# Designing a minibinder for a Bet v I/Major latex protein domain-containing protein

Target sequence: MGVTGYSFEIESLVAADKMFKASAFDMPVLAPKLIPKVVKSAHVHGDGGVGSIKEFRLTEDMSYTYVKERIDVLDAENFVLKYSLVEGGTLGIELKSLTYQIKVDPSVNGGSVFKVAVELETMDGVEYTHEEINKKKEATVGSYKAIEAYLLSHP

Starting binder: MTRKERLEKFQEETKDLFEKMRELAKEGNEEALEEHMDEIAKTFKNLNDDELIYYAIMASDIALEFARENKEIAKLFSSFISKIFDEIDKR

In silico complex, binder last:
């Protein structure tokens, strides 16, 4: 079975602009603190806008030591962020491509809905099982839930 | 025991703590909820970062379910989660 991605939504009491700011701008600072099981340190190459590269150095619990992600779309008016893996991870080993899309929608009572869609294309002869895709999804959900929990307590 | 197995065991052992937290939040019993949270917070110094993050996520999930329309319950959850991250920040 060829699975080409996954998606999920996180309902939050945190306002949409705060959720978007964290995901679009603050992740290099927040990730080492809030998902220390995965991220050791981070750097931003560029001004943080479109074309900038976010580099995350990963912990020894990971099967690869770093990822570099290029910002493809940054729409602060509509809370849209798109970025792609351009170096590291399993790129060129298991994956031909990996792209994330984030959309944050305001919700009732001042909260938000944080929407994530992940698209991937595997290398020839590589196919992820449904279980493997679910594990990737669960890890991604967990990371953003940790960020959301932090933002809930830090206005 | 592996890091993963330790966390899974911890999650199983702490189910009752969060079940009680959910019930107190559902009832709107602010005094009992705060007492329960204070008791849990006494243990934070003995937890690793994985366990502390797990507590924050569980508390945030319960807050979403019950604190949306109850400002006093929401304040208790915000305070509890803040104490978790205060502990992480000390390390």
């Amino acid at each position: 079975m060829g699975v080409t991605g996954y998606s999920f939504e996180i309902e939050s009491l945190v306002a949409a602009d705060k959720m978007f700011k964290a995901s679009a701008f603050d992740m290099p600072v927040l990730a080492p603190k809030l998902i220390p099981k995965v991220v050791k340190s981070a750097h931003v190459h560029g001004d943080g806008g479109v074309g900038s590269i976010k580099e995350f150095r990963l912990t020894e619990d990971m099967s690869y030591t770093y990822v570099k992600e290029r910002i493809d779309v940054l729409d602060a008016e509509n809370f849209v962020l798109k970025y792609s893996l351009v170096e590291g991870g399993t790129l060129g080993i298991e994956l031909k491509s990996l792209t994330y899309q984030i959309k944050v929608d305001p919700s009732v009572n001042g909260g938000s809905v944080f929407k994530v869609a992940v698209e991937l294309e595997t290398m020839d002869g590589v196919e992820y099982t449904h279980e493997e895709i679910n594990k990737k999804k669960e890890a991604t959900v967990g990371s953003y839930k940790a960020i959301e929990a932090y933002l809930l307590s830090h206005p | 025991m592996t890091r993963k197995e330790r966390l899974e065991k911890f999650q199983e052992e702490t189910k009752d703590l969060f079940e009680k937290m959910r019930e107190l939040a559902k009832e709107g019993n602010e005094e009992a909820l705060e007492e329960h949270m204070d008791e849990i917070a006494k243990t934070f110094k003995n937890l690793n970062d994985d366990e502390l993050i797990y507590y924050a996520i569980m508390a945030s999930d319960i807050a979403l379910e019950f604190a949306r329309e109850n400002k006093e319950i929401a304040k208790l959850f915000s305070s509890f989660i803040s104490k978790i991250f205060d502990e992480i920040d000390k390390r």

All structures and binding effects here are computed, and only experiments could confirm them.

## Trial 1

Q: Does predicted binding rise after changing phenylalanine 85 to lysine?

A: No, it falls, and the parent stays. In the binder's fourth helix, Phe85 rests against the target's Leu34, Tyr150 and His154. The lysine variant has no reliable placement, perhaps because a charged tip suits this largely hydrophobic patch poorly.

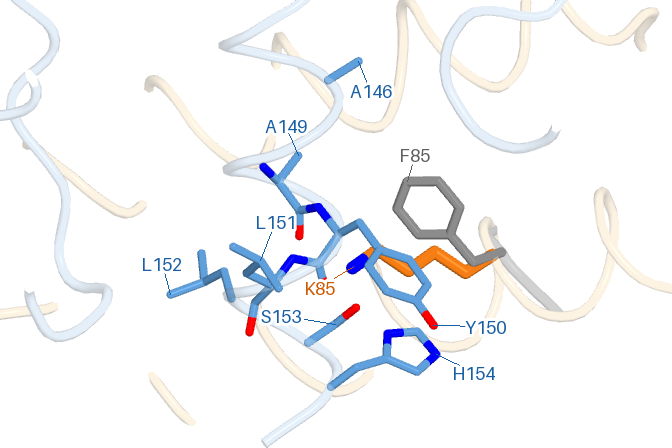
Phenylalanine 85 to lysine, overlaid on the parent's pose near target Tyr150 and His154, with the old side chain gray, the new one orange and target residues blue. The close-ups each come from a single predicted structure, whose polar contacts are dashed; the text counts only contacts that most of the models share.

## Trial 2

Q: Is the variant with leucine 24 to isoleucine and serine 78 to arginine predicted to be the better binder?

A: Yes, and it becomes the parent. Position 24, in the first helix, makes no lasting target contact either way. In the fourth helix, Ser78 only grazes the target's Leu152 and Ser153, whereas the longer arginine lies against Leu152. That reach may help, though neither substitution is tested alone.

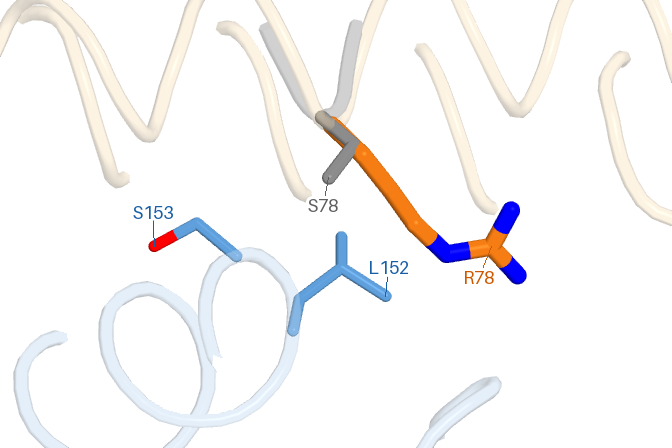
Serine 78 to arginine, beside target Leu152 and Ser153.

## Trial 3

Q: Which is expected to bind more strongly, the parent or the alanine 56 to tryptophan variant?

A: The parent, by a wide margin, so it stays. Ala56, in the third helix, just brushes the target's Ala149. With tryptophan, no dependable complex emerges, suggesting too little room for a double ring against the target helix.

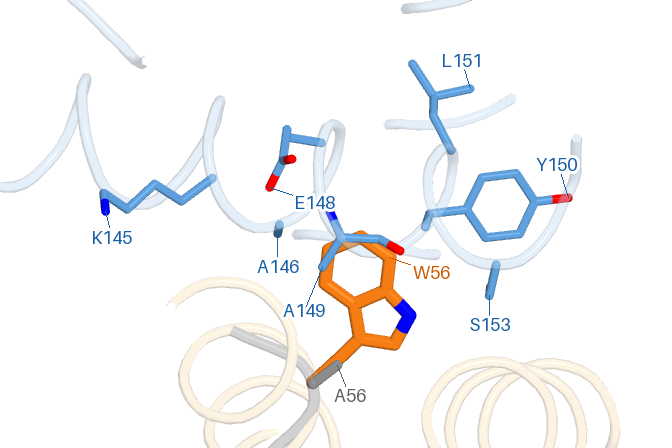
Alanine 56 to tryptophan, overlaid on the parent's pose near target Ala146 and Ala149.

## Trial 4

Q: True or false: aspartate 61 to valine with phenylalanine 85 to tyrosine would cost the binder some predicted binding?

A: False; it is about the same, and the parent is kept. Valine gives up the third helix's salt bridge to target Lys145. Tyr85 keeps the ring's contacts with target Leu34, Tyr150 and His154, though not Ala149. Elsewhere, binder Ile81 gains target Leu152, binder Val61's neighbor Leu64 loses target Ser12, and binder Arg3 loses its salt bridge to the target's own Asp61. Both substitutions may be tolerated, or their effects may cancel.

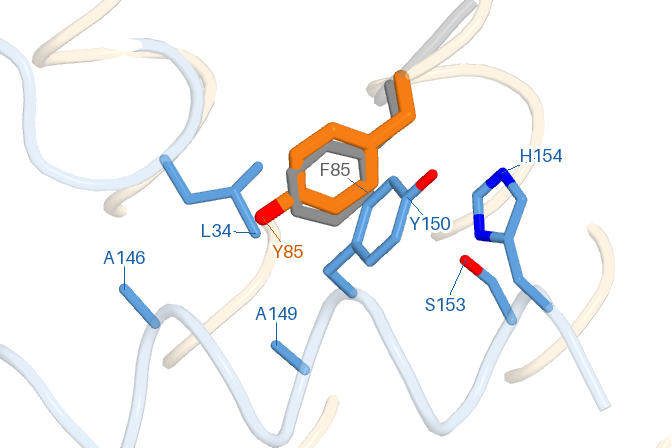
Phenylalanine 85 to tyrosine, among target Leu34, Tyr150 and His154.

## Trial 5

Q: Do arginine 3 to tyrosine and isoleucine 57 to tyrosine improve modelled recognition of the target?

A: No, it worsens sharply, and both are dropped. Arg3, in the first helix, touches target Lys37 and pairs with target Asp61. Ile57, in the third, sits against target Lys145 and Ala146. The variant's placement is uncertain; the lost charge, the bulkier ring at 57 or both could be responsible.

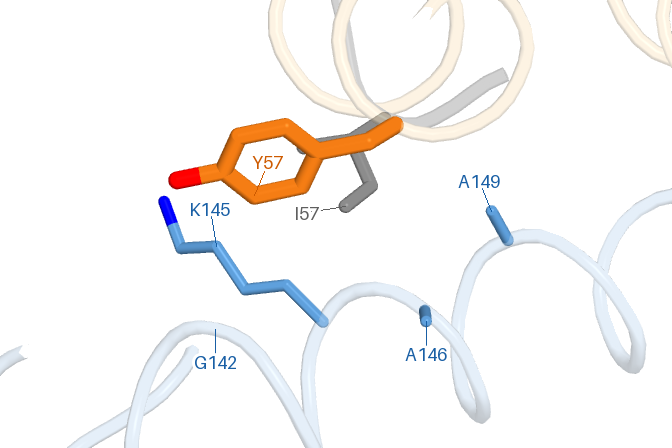
Isoleucine 57 to tyrosine, near target Gly142, Lys145 and Ala146.

## Trial 6

Q: What does leucine 64 to valine do to the binder's predicted affinity?

A: It raises it, giving a new parent. From the third helix, Leu64 meets the target's strand residues Glu11 and Ser12 and the adjoining loop's Leu13. Valine keeps the first two and lets go of Leu13. Since no contact is added, the shorter side chain may simply fit more comfortably.

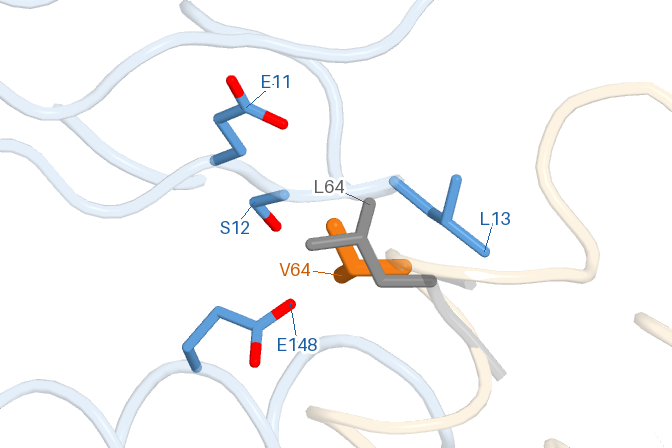
Leucine 64 to valine, beside target Glu11, Ser12 and Leu13.

## Trial 7

Q: Does computed binding rise after changing serine 82 to alanine?

A: No, it falls, and the parent stays. This fourth-helix position only skims target Ser153, with or without its hydroxyl, so the contacts do not explain the drop.

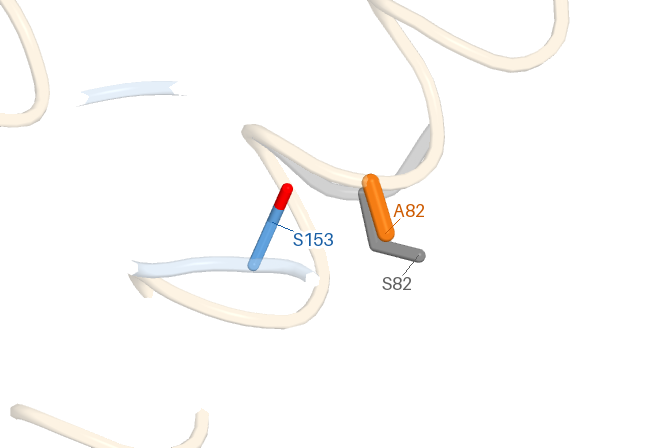
Serine 82 to alanine, next to target Ser153.

## Trial 8

Q: Is the alanine 63 to histidine variant predicted to be the better binder?

A: No, it is predicted much worse and is discarded. Histidine turns the third helix's light touch on target Leu13 into a fuller contact, and binder Phe85 gains target Ala149. However, binder Ser60 loses its hydrogen bond to target Glu148, binder Val64 leaves target Glu11 and Ser12, and binder Asp61 ends up near the like-charged Glu148. The larger side chain probably nudges the helix out of position.

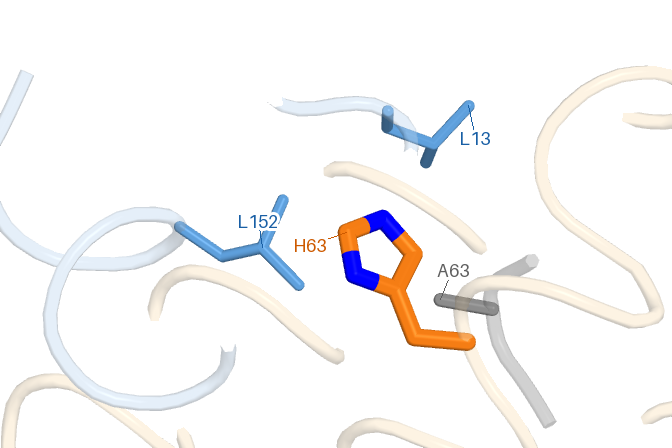
Alanine 63 to histidine, near target Leu13 and Leu152.

## Trial 9

Q: Which is expected to bind more strongly, the parent or a variant with arginine 3 to glutamate, isoleucine 53 to alanine, aspartate 61 to asparagine and arginine 78 to glutamine?

A: The parent, by far, so it stays. Its Arg3 and Asp61 form salt bridges with target Asp61 and Lys145 respectively. Its Ile53, in the third helix, covers target Leu34 and Pro36, and its Arg78 hydrogen-bonds to the backbone of target Leu152. The variant finds no trustworthy pose. Reversing one charge, removing two and trimming a hydrophobic side chain could each contribute.

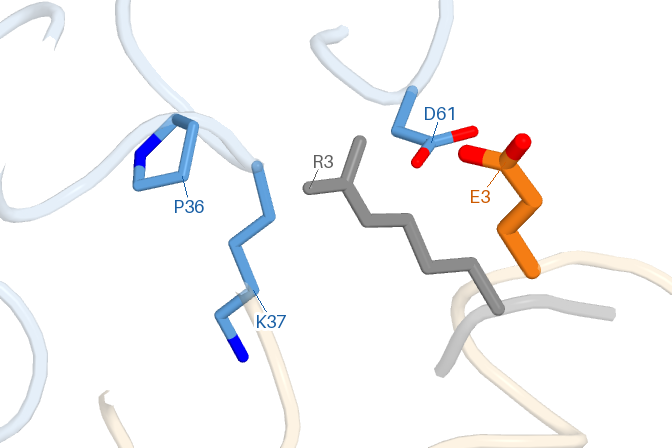
Arginine 3 to glutamate, near target Pro36, Lys37 and Asp61.

## Trial 10

Q: True or false: isoleucine 57 to valine with alanine 63 to histidine would cost the binder some predicted binding?

A: True, a great deal is lost, and the parent is kept. Val57 still meets target Lys145 and Ala146, while His63 only brushes target Leu13 and Leu152. Binder Arg3 and Asp49 gain contacts with target Pro36, but binder Ser60 and Val64 lose the same partners as in trial 8. Histidine is the likelier cause, since it does similar damage alone.

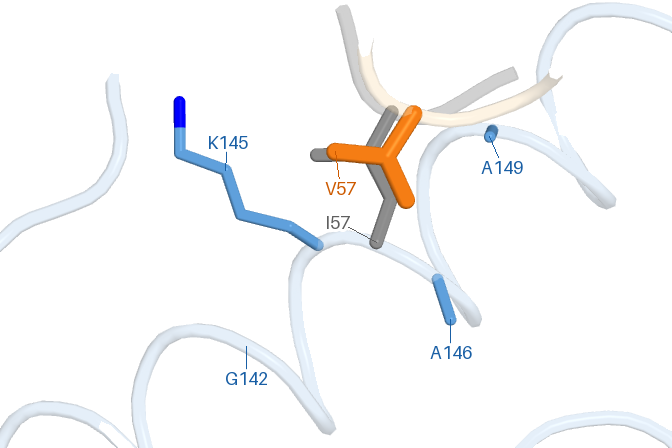
Isoleucine 57 to valine, beside target Lys145 and Ala146.

## Trial 11

Q: Does phenylalanine 66 to tyrosine improve modelled recognition of the target?

A: Yes, it improves, and this variant becomes the parent. Neither ring at this third-helix position keeps contact with the target. The added hydroxyl may act within the binder, but the interface offers no explanation.

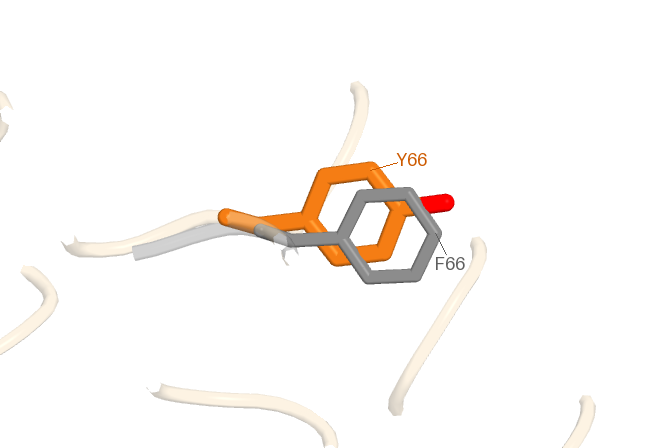
Phenylalanine 66 to tyrosine, with no target residue close enough to draw.

## Trial 12

Q: What do isoleucine 57 to methionine, aspartate 61 to isoleucine, valine 64 to tyrosine and arginine 78 to aspartate do to predicted affinity?

A: They lower it greatly, and none is kept. In the parent, these positions engage the target's Lys145, Ala146, Glu11, Ser12 and Leu152; the variant cannot be placed with confidence. Losing the salt bridge at binder position 61 seems an incomplete explanation, given trial 4. Crowding at 64 is plausible but not isolated.

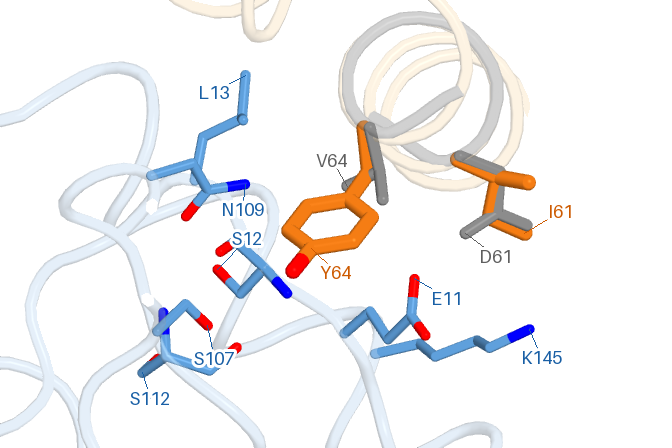
Valine 64 to tyrosine and aspartate 61 to isoleucine, overlaid on the parent's pose near target Glu11, Ser12 and Lys145.

## Trial 13

Q: Does predicted binding rise after changing glutamate 34 to lysine, serine 60 to phenylalanine, lysine 71 to proline and serine 82 to alanine?

A: Yes, it rises, and all four pass to the new parent. In the third helix, Ser60 hydrogen-bonds to target Glu148 and touches Ala149. Phe60 gives up that bond but contacts both residues plus target Ile10 and Ser12, spanning helix and strand. Binder Asp61 adds contact with target Lys145, binder Ile81 reaches target Ala149, and binder Arg68 gains a backbone hydrogen bond with target Asn109.

Binder positions 34 and 71, in the second and fourth helices, stay off the target, and Ala82 still only skims target Ser153. The new ring is the most plausible contributor, though it is not tested alone.

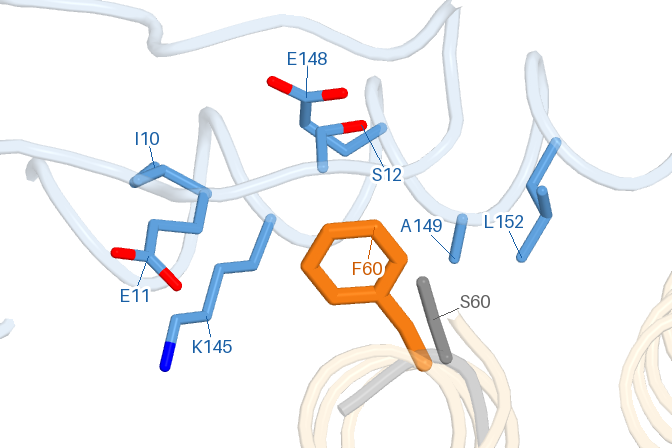
Serine 60 to phenylalanine, among target Ile10, Ser12, Glu148 and Ala149.

## Trial 14

Q: Is the leucine 7 to methionine variant predicted to be the better binder?

A: No, it is predicted comparable, so the parent stays. Leu7, in the first helix, grazes target Lys37. Methionine loses that touch while binder Asp50 settles against the same lysine, suggesting a minor exchange at the interface's edge.

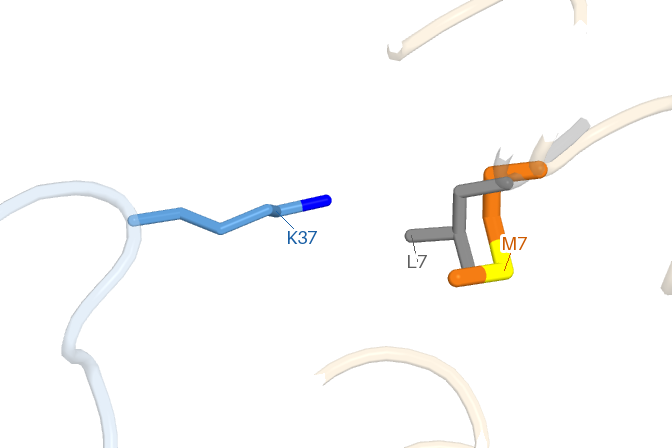
Leucine 7 to methionine, near target Lys37.

## Trial 15

Q: Which is expected to bind more strongly, the parent or a variant with valine 64 to tyrosine and alanine 74 to glycine?

A: The parent, by a large margin, and it is retained. Its Val64 rests against target Glu11, and its Ala74, in the fourth helix, lightly touches target Leu13. The variant has no convincing pose. As in trial 12, tyrosine may crowd the target strand, although glycine could also loosen the binder's helix.

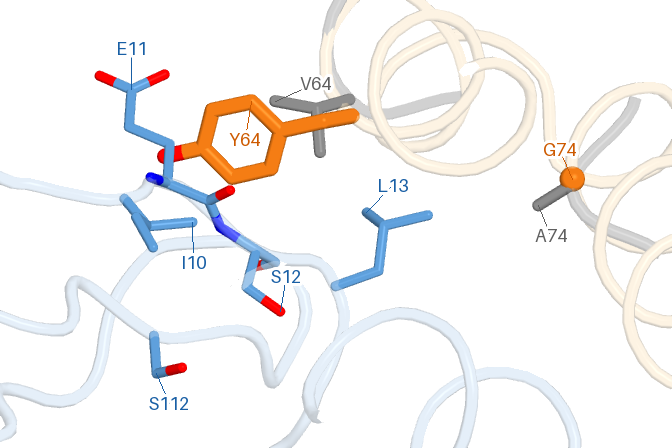
Valine 64 to tyrosine and alanine 74 to glycine, overlaid on the parent's pose near target Glu11, Ser12 and Leu13.

## Trial 16

Q: True or false: aspartate 50 to glycine, phenylalanine 60 to glutamate, alanine 67 to tyrosine and aspartate 89 to glutamate would together cost some predicted binding?

A: True, some is lost, and the parent stays. The binder adopts a different pose. Position 50 loses its faint contact with target Lys37, and Glu60 trades the ring's site for target Val29 and the like-charged Asp26. Loop position 67 moves from target Leu13 to Phe25, Gly49 and Leu74, while position 89 swaps its salt bridge from target Lys33 to Arg57. A glutamate at 60 might be repelled from the original site by target Glu148, but no single cause is established.

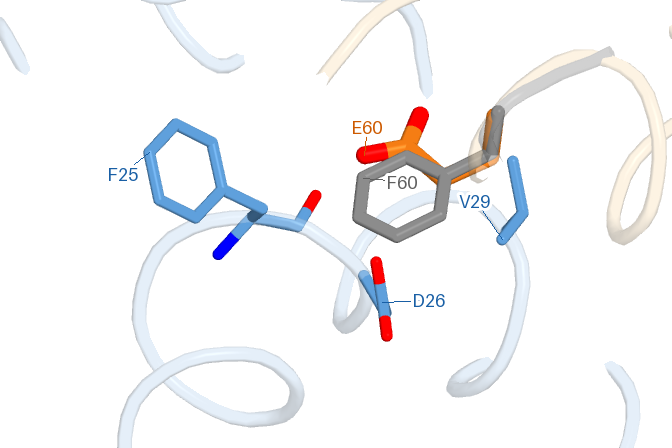
Phenylalanine 60 to glutamate, with the parent overlaid on the variant's pose near target Phe25, Asp26 and Val29.

## Trial 17

Q: Do phenylalanine 60 to serine, alanine 63 to lysine, isoleucine 81 to leucine and alanine 82 to serine improve modelled recognition of the target?

A: No, it worsens greatly, and the parent is kept. Ser60 retains only target Ala149, Lys63 presses on target Leu13, Leu81 holds target Ser153 but loses Ala149, and Ser82 still only grazes Ser153. Despite gains by binder Arg3 and Arg78, binder Ile53, Val64 and Arg68 lose contact with target Pro36, Glu11 and Leu13 respectively. Removing the ring and enlarging position 63 are both plausible causes.

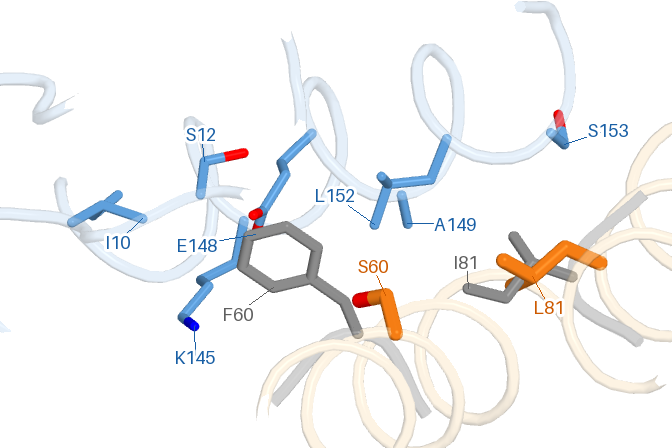
Phenylalanine 60 to serine and isoleucine 81 to leucine, near target Ile10, Ser12, Ala149 and Ser153.

## What the target wants

The best design comes from trial 13 and carries the substitutions of trials 2, 6 and 11 as well. It is predicted to bind far better than the starting binder, with a confidently modelled interface.

Final binder: MTRKERLEKFQEETKDLFEKMREIAKEGNEEALKEHMDEIAKTFKNLNDDELIYYAIMAFDIAVEYARENPEIAKLFRSFIAKIFDEIDKR

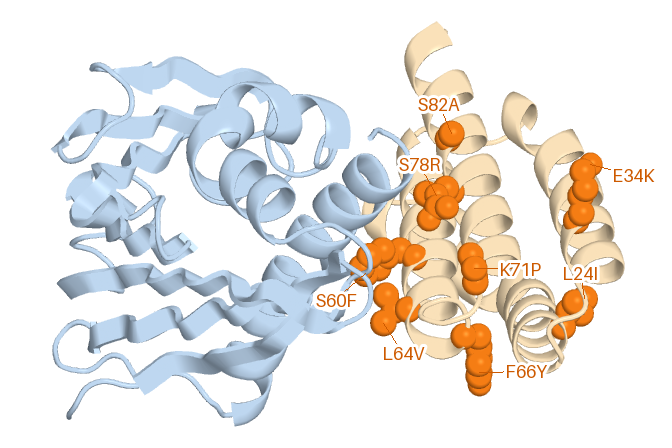
The final complex, with the target pale blue, the binder pale orange and the side chains that differ from the start as orange spheres.

The predictions favor hydrophobic side chains from the binder's third and fourth helices along the target helix that runs from Lys145 to Ser153. Binder Ile57 and Ile81 lie against it, Phe60 links it to target Ile10 and Ser12, and Ile53 covers target Leu34 and Pro36. Position 85 appears to need an aromatic ring against target Leu34, Tyr150 and His154. At 64, compact valine is preferred.

Around this core, the best design pairs binder Arg3, Asp61, Arg68 and Asp89 with target Asp61, Lys145, Glu11 and Lys33 respectively, and lays Arg78 against target Leu152. Trial 4 suggests that the first two pairs may be dispensable. Tyr66 is favored for reasons the contacts do not reveal.

The predictions argue against bulk at binder positions 56 and 63 and against lysine at 85. Less certainly, since these come only in combinations, they disfavor tyrosine at 57 or 64 and giving up Arg3 or Phe60.